Scientist: The target is human tumor necrosis factor ligand superfamily member 13: AVLTQKQKKQHSVLHLVPINATSKDDSDVTEVMWQPALRRGRGLQAQGYGVRIQDAGVYLLYSQVLFQDVTFTMGQVVSREGQGRQETLFRCIRSMPSHPDRAYNSCYSAGVFHLHQGDILSVIIPRARAKLNLSPHGTFLGFVKL

The starting antibody Fv, numbered sequentially along each chain, is: VH: QVQLQESGPGLVKPSETLSLTCTVSGFSLSRHSLHWVRQAPGKGLEWLGVIEFDGYTIYNTPFTSRLTISVDTSKNQFSLKLSSVTAADTAVYYCARLSSDAFDHWGQGTLVTVSS VL: EIVLTQSPDFQSVTPKEKVTITCRASQSVSNYLHWYQQKPDQSPKLLIKHASESLSGIPSRFSGSGSGTDFTLTINSLEAEDAATYYCQQDISPLLTFGQGTKLEIK

Structure prediction before any mutation:
């Protein structure tokens, strides 16, 4: 049975690109709404501003946000919500160029995490009304189950 | 009904640690930062620092070695500790919340006097 | 550090006059400049955000203008209740700063 299973394991993959970036009326964060751009397998469900984990396991997560903003510092947090608590998985921080014509920078981070069934993963920018470039080539979020 | 309320001792001896609590209600801690601002008697406003929604802190440069801001989300409480205080640290201390880049809600403030 | 310098430090004013207060930043803050009013023994109150954005519950006689480094808070037809100290504040930097304040009192 083990030798007959030499077939390559197909990793579940979900690569997401942005639909929108919004701040709720009274919050001081900006959240990104996602849509799938590449899907292989199952066990990951895009749910607007979050991604629901349906199959527990070890995942490679990656995120990039392309900022177009004149504030001095930008970045994003990849957050996990589950069982009534919120936990930061990783945080990315970049200095922004000061000149308005060059106020572009991207922040990329990746990591490997054990995720549990029912976890909701989201990308949160700790500044209200942050100005993001919504190009799918500059802003994205992805999951690969290992 | 956003509410912020500072509490703590009004008198602190020199060289000791000033310790304050800000109790909050009426908004989600998961989507807000909390700032501390102080005002010496007769003087202007001075920003001390922030704790962001995820626990990341930024302190104003003169305070980086003495200031600690923390949060206990289960109690809806933020804390400020300022070590090695002197008379220059006598002030009204405020906690404040941002909304869309500006401070829309402030606590009532609590006076802390540093005296022997 | 971004320094915000207000002018004047103090002004004695007559009711119904137009009053202007300026705030100059040591470097550009774009429109990330906000104005607060503080009456004696009270917490600051937000008046104007993002240089010129009006807020619900703030009398229409208060307005803000400017961008970059030079900003103005205007009180059209001053009322006695406007006697207070006014502060500008920037948040383009993660190190937030306030202006030194402008105290208005009624003649």
């Amino acid at each position: 049975a083990v030798l007959t299973q030499k077939q390559k394991k197909q990793h579940s993959v979900l690569h997401l690109v942005p639909i929108n970036a919004t701040s709720k009326d009274d919050s001081d964060v900006t959240e990104v709404m996602w849509q799938p751009a590449l899907r292989r397998g199952r066990g990951l469900q895009a749910q607007g501003y979050g991604v629901r984990i349906q199959d527990a396991g070890v995942y490679l997560l990656y995120s990039q946000v392309l900022f177009q903003d004149v504030t001095f510092t930008m970045g994003q947090v990849v957050s996990r919500e589950g069982q009534g608590r919120q936990e930061t998985l990783f945080r990315c921080i970049r200095s922004m160029p000061s000149h308005p014509d060059r106020a572009y920078n991207s922040c990329y981070s990746a990591g490997v995490f054990h995720l549990h069934q029912g976890d909701i993963l989201s990308v949160i920018i700790p500044r209200a009304r942050a100005k993001l470039n919504l190009s799918p080539h500059g802003t994205f979020l992805g999951f690969v189950k290992l | 009904q956003v509410q912020l309320q500072e509490s703590g001792p009004g008198l602190v001896k020199p060289s000791e640690t000033l310790s304050l609590t800000c109790t909050v209600s009426g908004f989600s801690l998961s989507r807000h930062s909390l700032h501390w601002v102080r005002q010496a008697p007769g003087k202007g406003l001075e920003w001390l620092g922030v704790i962001e929604f995820d626990g990341y802190t930024i302190y104003n440069t003169p305070f980086t070695s003495r200031l600690t801001i923390s949060v206990d989300t289960s109690k809806n409480q933020f804390s400020l500790k300022l070590s090695s205080v002197t008379a220059a640290d006598t002030a009204v201390y405020y906690c404040a919340r941002l909304s869309s880049d500006a401070f829309d809600h402030w606590g009532q403030g609590t006076l802390v006097t540093v005296s022997s | 550090e971004i320094v915000l310098t207000q002018s004047p430090d103090f002004q004695s004013v007559t009711p119904k006059e137009k009053v202007t207060i300026t705030c100059r930043a040591s470097q550009s803050v774009s429109n990330y400049l906000h104005w607060y009013q503080q009456k004696p023994d009270q917490s600051p109150k937000l008046l104007i955000k993002h240089a010129s954005e009006s807020l619900s519950g703030i009398p229409s006689r208060f307005s803000g203008s400017g961008s970059g480094t030079d900003f103005t808070l205007t009180i059209n037809s001053l009322e006695a209740e406007d006697a207070a100290t006014y502060y500008c504040q920037q948040d383009i930097s993660p190190l937030l700063t306030f202006g030194q304040g402008t105290k208005l009192e009624i003649k």

Colleague: All structures and outcomes here are computed predictions, untested by experiment.

Scientist: If we introduce aspartate in place of VL Asn31, threonine in place of VL Asp91 and aspartate in place of VL Pro94, should we expect the binder to improve?

Colleague: Yes, a slight improvement is expected, and this mutant becomes the incumbent, the design we build on. VL Asp31 forms a salt bridge with target Arg129, where asparagine has no stable contact. VL Thr91 keeps a backbone hydrogen bond to target Arg127 but gives up the salt bridge, while VL Asp94 rests against target Thr73 as proline does. No single mutation can take the credit.

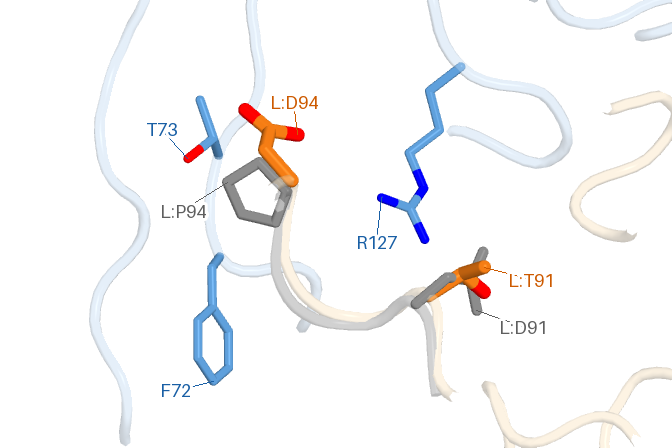
Aspartate in place of VL Pro94 and threonine in place of VL Asp91, with old side chains gray, new ones orange, and target Phe72, Thr73 and Arg127 blue. Only one of the repeated predictions is pictured each time, with dashes for its possible hydrogen bonds; some don't hold up in repeat predictions, and the text doesn't count them.

Scientist: Can you tell me whether leucine in place of VH Ser100 improves or worsens binding?

Colleague: Neither; it is predicted to be neutral, so the incumbent stays. Without a hydroxyl, this CDR-H3 residue loses its hydrogen bond to the backbone of target Asp25. Its main-chain bond to target Ser27 survives, which may explain the tolerance.

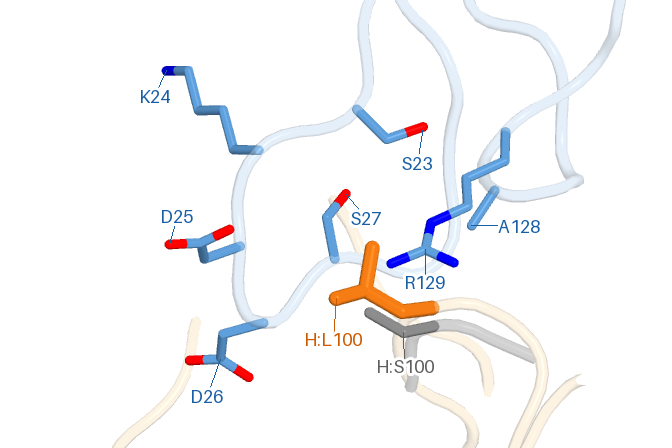
Leucine in place of VH Ser100, with target Asp25, Asp26 and Ser27.

Scientist: With aspartate in place of VH Ser30, histidine in place of VH Arg31 and glutamate in place of VL Gln27, does the antibody bind more or less avidly?

Colleague: Less avidly, the prediction says. In CDR-H1, VH His31 loses arginine's salt bridge to target Glu31, and VH Asp30 puts a negative charge near target Glu81. VL Glu27 still touches target Phe72. Making the loop more negative probably suits that acidic patch poorly.

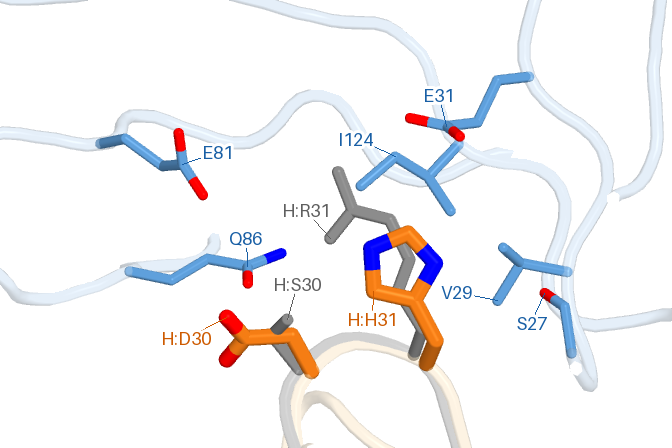
Histidine in place of VH Arg31 and aspartate in place of VH Ser30, with target Val29, Glu31 and Glu81.

Scientist: Should we expect an improvement from tyrosine in place of VH His32?

Colleague: No, expect a decline. Tyrosine keeps histidine's contacts with target Asp26 and Ser27 and even adds a hydrogen bond. However, VH Arg97 loses its salt bridge to target Asp26, and VH Arg31 stops packing against target Val29 and Glu31. The larger ring may disturb its neighbours.

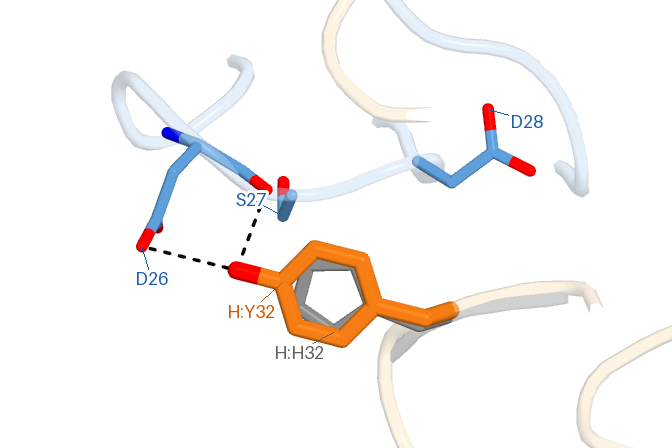
Tyrosine in place of VH His32, with target Asp26, Ser27 and Asp28.

Scientist: Does binding improve or worsen with arginine in place of VH Ser33, threonine in place of VH Ser99 and glutamine in place of VL Asp94?

Colleague: Neither, as modelled, so we keep the incumbent. VH Arg33 turns a hydrogen bond with target Asp28 into a salt bridge, and VL Gln94 stays against target Thr73. Meanwhile, VH Thr99 loses serine's hydrogen bonds to target Asp26 and Ser27, and VH Phe53 parts from target Val29 and Val77. The gains and losses may cancel.

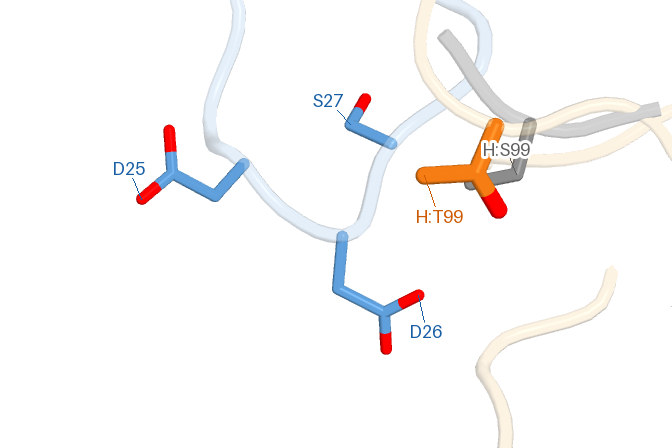
Threonine in place of VH Ser99, with target Asp25, Asp26 and Ser27.

Scientist: Is binding more or less avid with glutamine in place of VL Tyr32, glutamate in place of VL His50 and methionine in place of VL Ile92?

Colleague: Less avid, by prediction. VL Gln32 trades ring packing for hydrogen bonds to target Thr71 and Arg127. VL Glu50 trades packing and a hydrogen bond for a salt bridge to target Arg129. VL Met92 preserves the contacts with target Val70, Thr71 and Phe72. The new polar pairs may not repay the cost of shedding water, though the cause is not isolated.

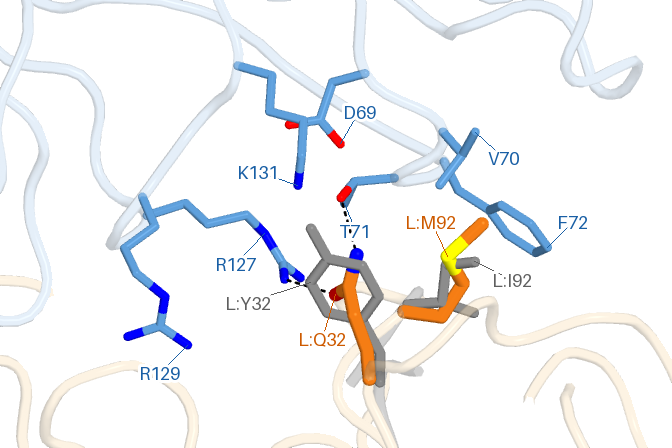
Methionine in place of VL Ile92 and glutamine in place of VL Tyr32, with target Val70, Thr71, Phe72 and Arg127.

Scientist: If we put phenylalanine in place of VH His32, alanine in place of VH Leu98 and phenylalanine in place of VL Tyr32, should the binder improve?

Colleague: No, expect no meaningful change, and the incumbent stands. VH Phe32 still lies against target Asp26 and Ser27, without histidine's hydrogen bond. VH Ala98 hardly reaches target Asp28, which leucine contacts, and VL Phe32 keeps target Thr71 but loses Arg127. A new backbone hydrogen bond from VH Ser100 to target Asp28 may help compensate.

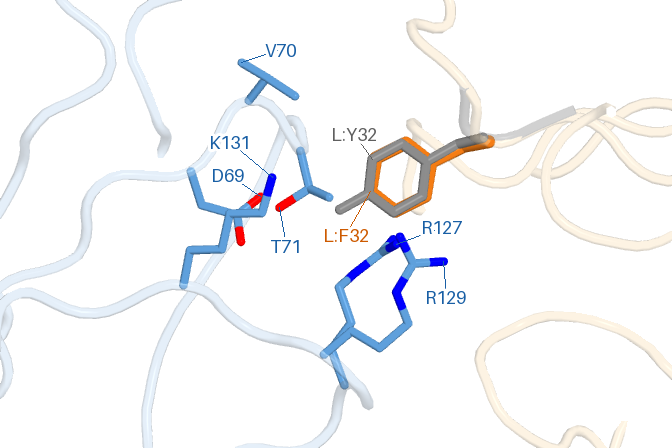
Phenylalanine in place of VL Tyr32, with target Thr71 and Arg127.

Scientist: Take tyrosine in place of VH His32, with alanine in place of both VH Leu98 and VH Ser99. Does that improve or worsen binding?

Colleague: Neither; it looks neutral in the prediction and is not carried forward. VH Tyr32 bonds to the backbone of target Asp25 instead of Asp26. The alanines only graze that target loop, giving up leucine's packing and serine's hydrogen bonds, but the backbones of VH Ser100 and Asp101 now bond to target Asp28. Smaller CDR-H3 side chains may help accommodate the tyrosine.

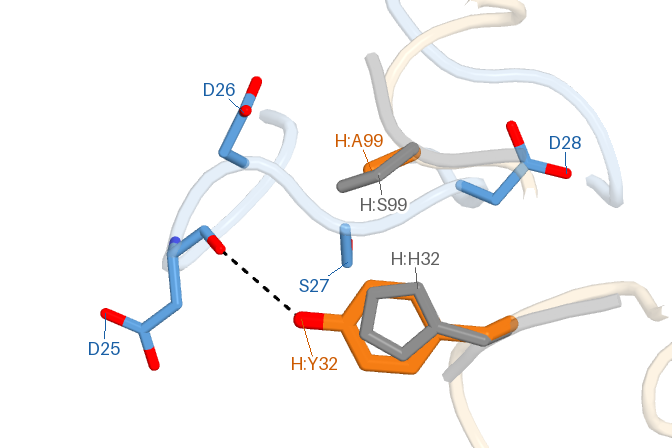
Tyrosine in place of VH His32 and alanine in place of VH Ser99, with target Asp25 through Asp28.

Scientist: With glutamate in place of VH Tyr56, does the antibody bind more or less avidly?

Colleague: Less avidly, as computed. This CDR-H2 tyrosine lies across target Arg91 and Ile93, whereas glutamate merely brushes the arginine despite its opposite charge. The site seems to favor a broad packing surface over another acid.

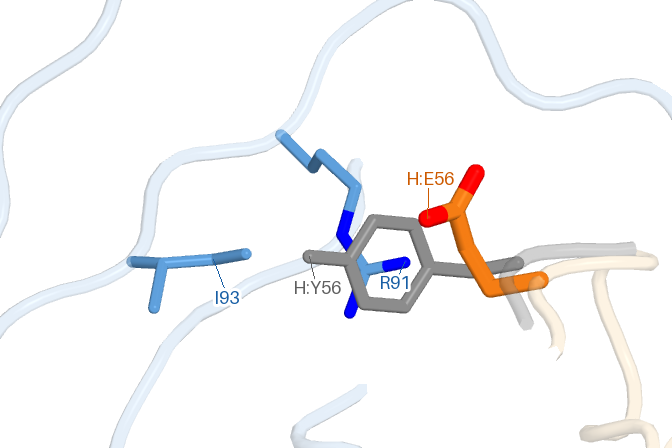
Glutamate in place of VH Tyr56, with target Arg91 and Ile93.

Scientist: Should we expect improvement with tyrosine in place of both VH Phe53 and VH Asp54, tryptophan in place of VH Asp101 and glutamate in place of VL His50?

Colleague: No, expect a large decline. VH Tyr53 loses phenylalanine's contacts with target Val77 and Pro126. VH Tyr54 and Trp101 gain packing and hydrogen bonds but forfeit salt bridges to target Arg91 and Arg127, respectively. VL Glu50 again pairs with target Arg129. Target Arg91 also loses VH Tyr56, and VH Glu52 leaves it for target Arg127. Dismantling that cluster is a plausible cause, but four mutations come together.

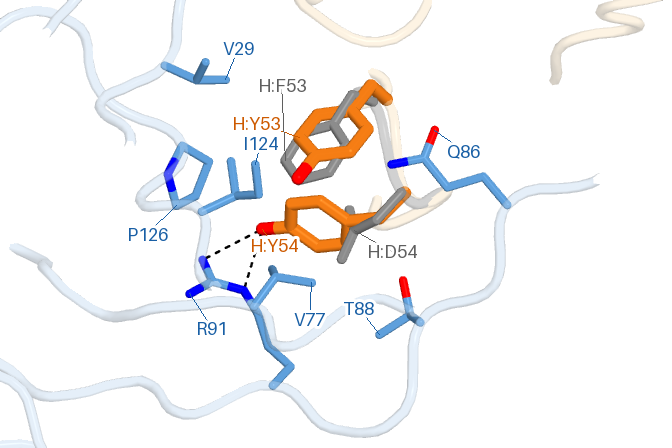
Tyrosine in place of VH Phe53 and VH Asp54, with target Val29, Val77, Arg91, Ile124 and Pro126.

Scientist: Does binding improve or worsen with valine in place of VH Glu52, tyrosine in place of VH Leu98, methionine in place of VL Gln27 and tyrosine in place of VL His50?

Colleague: It probably worsens, though the prediction is uncertain. VH Val52 cannot keep the salt bridge to target Arg91, and VL Tyr50 touches target Arg129 without histidine's hydrogen bond. VH Tyr98 and VL Met27 retain contact with target Asp28 and Phe72, respectively, so the polar losses seem the likelier explanation.

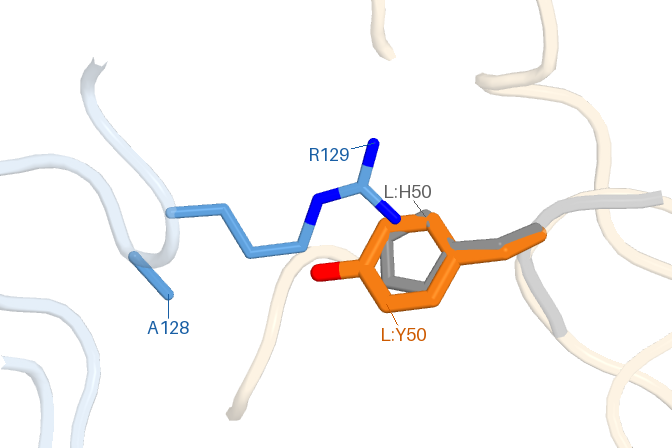
Tyrosine in place of VL His50, with target Ala128 and Arg129.

Scientist: In VH, suppose we put methionine in place of Leu29, tyrosine in place of His32, isoleucine in place of Leu98 and alanine in place of Ser99. Is binding more or less avid?

Colleague: Apparently neither; predicted binding is about the same, and the first mutant remains the incumbent. Neither residue at VH position 29 steadily engages the target, and VH Ile98 meets target Asp28 as leucine does. VH Tyr32 bonds to the side chain of target Asp26 instead of its backbone, while VH Ala99 exchanges hydrogen bonds for packing against that aspartate. Again, the tyrosine seems tolerable alongside CDR-H3 changes.

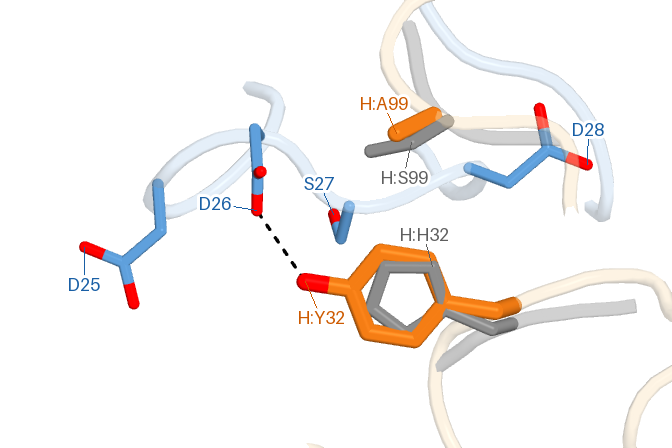
Tyrosine in place of VH His32 and alanine in place of VH Ser99, with target Asp26, Ser27 and Asp28.

Scientist: If we introduce lysine in place of VL Tyr32, should we expect the binder to improve?

Colleague: Yes, improvement is expected, making this the new incumbent. The contacts do not readily explain it. Tyrosine rests against target Thr71 and Arg127, while lysine only skims target Asp69 and Thr71. VH Glu52 gains a salt bridge to target Arg127, but VH Asp101 loses its own, and VL Asp31 loses its bridge to target Arg129.

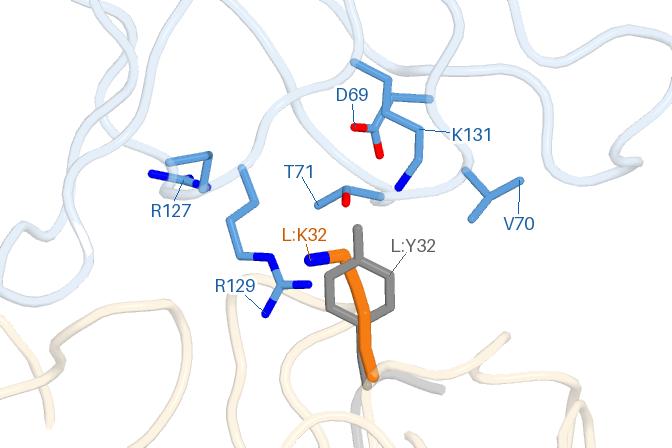
Lysine in place of VL Tyr32, with target Asp69, Thr71 and Arg127.

Scientist: Can you tell me whether valine in place of VH Leu98, alanine in place of VH Ser99, asparagine in place of VH Asp101 and aspartate in place of VL Thr91 improve or worsen binding?

Colleague: They improve predicted binding, and all four are kept. VL Asp91, the starting residue, restores a salt bridge and backbone hydrogen bond to target Arg127, both absent with the incumbent's threonine. VH Asn101 bonds to the backbone of target Ala128, which aspartate scarcely reaches. VH Val98 maintains contact with target Asp28, and VH Ala99 trades hydrogen bonds for packing against target Asp26. The acid may now be better placed in VL than in CDR-H3, although no mutant isolates that.

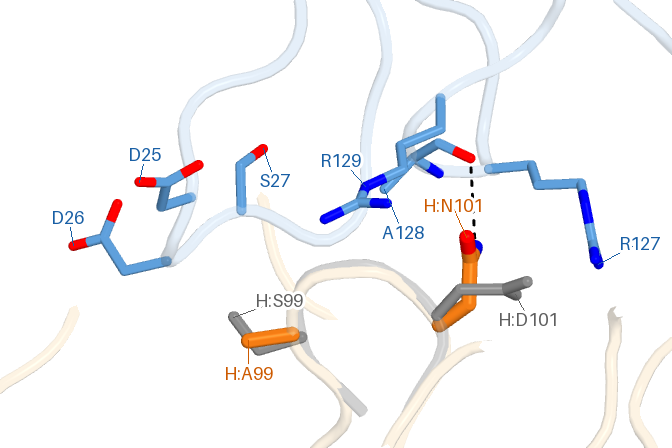
Alanine in place of VH Ser99 and asparagine in place of VH Asp101, with target Asp26, Arg127 and Ala128.

Scientist: Which design is best overall?

Colleague: That last mutant, which is predicted to be far better than the start. It differs by VH Val98, Ala99 and Asn101 and VL Asp31, Lys32 and Asp94: VH: QVQLQESGPGLVKPSETLSLTCTVSGFSLSRHSLHWVRQAPGKGLEWLGVIEFDGYTIYNTPFTSRLTISVDTSKNQFSLKLSSVTAADTAVYYCARVASNAFDHWGQGTLVTVSS VL: EIVLTQSPDFQSVTPKEKVTITCRASQSVSDKLHWYQQKPDQSPKLLIKHASESLSGIPSRFSGSGSGTDFTLTINSLEAEDAATYYCQQDISDLLTFGQGTKLEIK

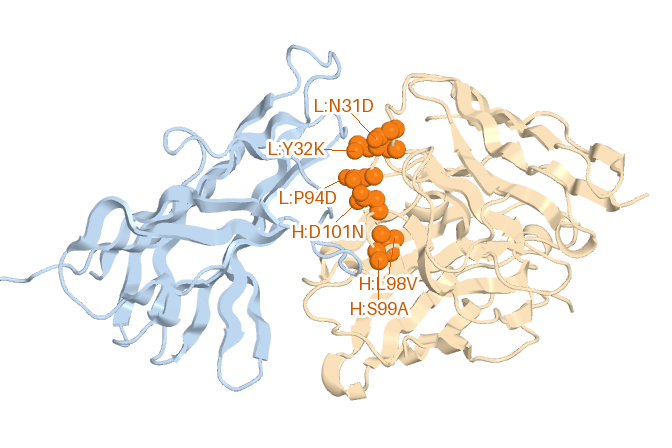
The final complex, with the target pale blue, the binder pale orange and side chains that differ from the start as orange spheres.

Scientist: So what does this target want from a binder?

Colleague: The predictions favor acidic partners for three target arginines: VH Glu52 and Asp54 for Arg91, VL Asp91 for Arg127, and VL Glu53, helped by VL His50, for Arg129. Target Glu31 and Glu81 suit a positive residue, VH Arg31.

They also favor aromatic or aliphatic cover for the nonpolar patches. VH Phe53 sits on target Val29, Val77, Ile124 and Pro126, VH Tyr56 on target Ile93 and Arg91, and VL Ile92 on target Val70 and Phe72. The target loop from Asp25 to Asp28 takes hydrogen bonds from VH His32, Ser33 and Ser100, and accepts small nonpolar residues at VH positions 98 and 99. Lysine is preferred to tyrosine at VL position 32, for unclear reasons.

The predictions argue against glutamate at VH position 56 and against tyrosine introduced alone at VH position 32. With less certainty, because the mutations come in groups, they also discourage making CDR-H1 more negative, putting glutamate at VL position 50, and removing the acids around target Arg91.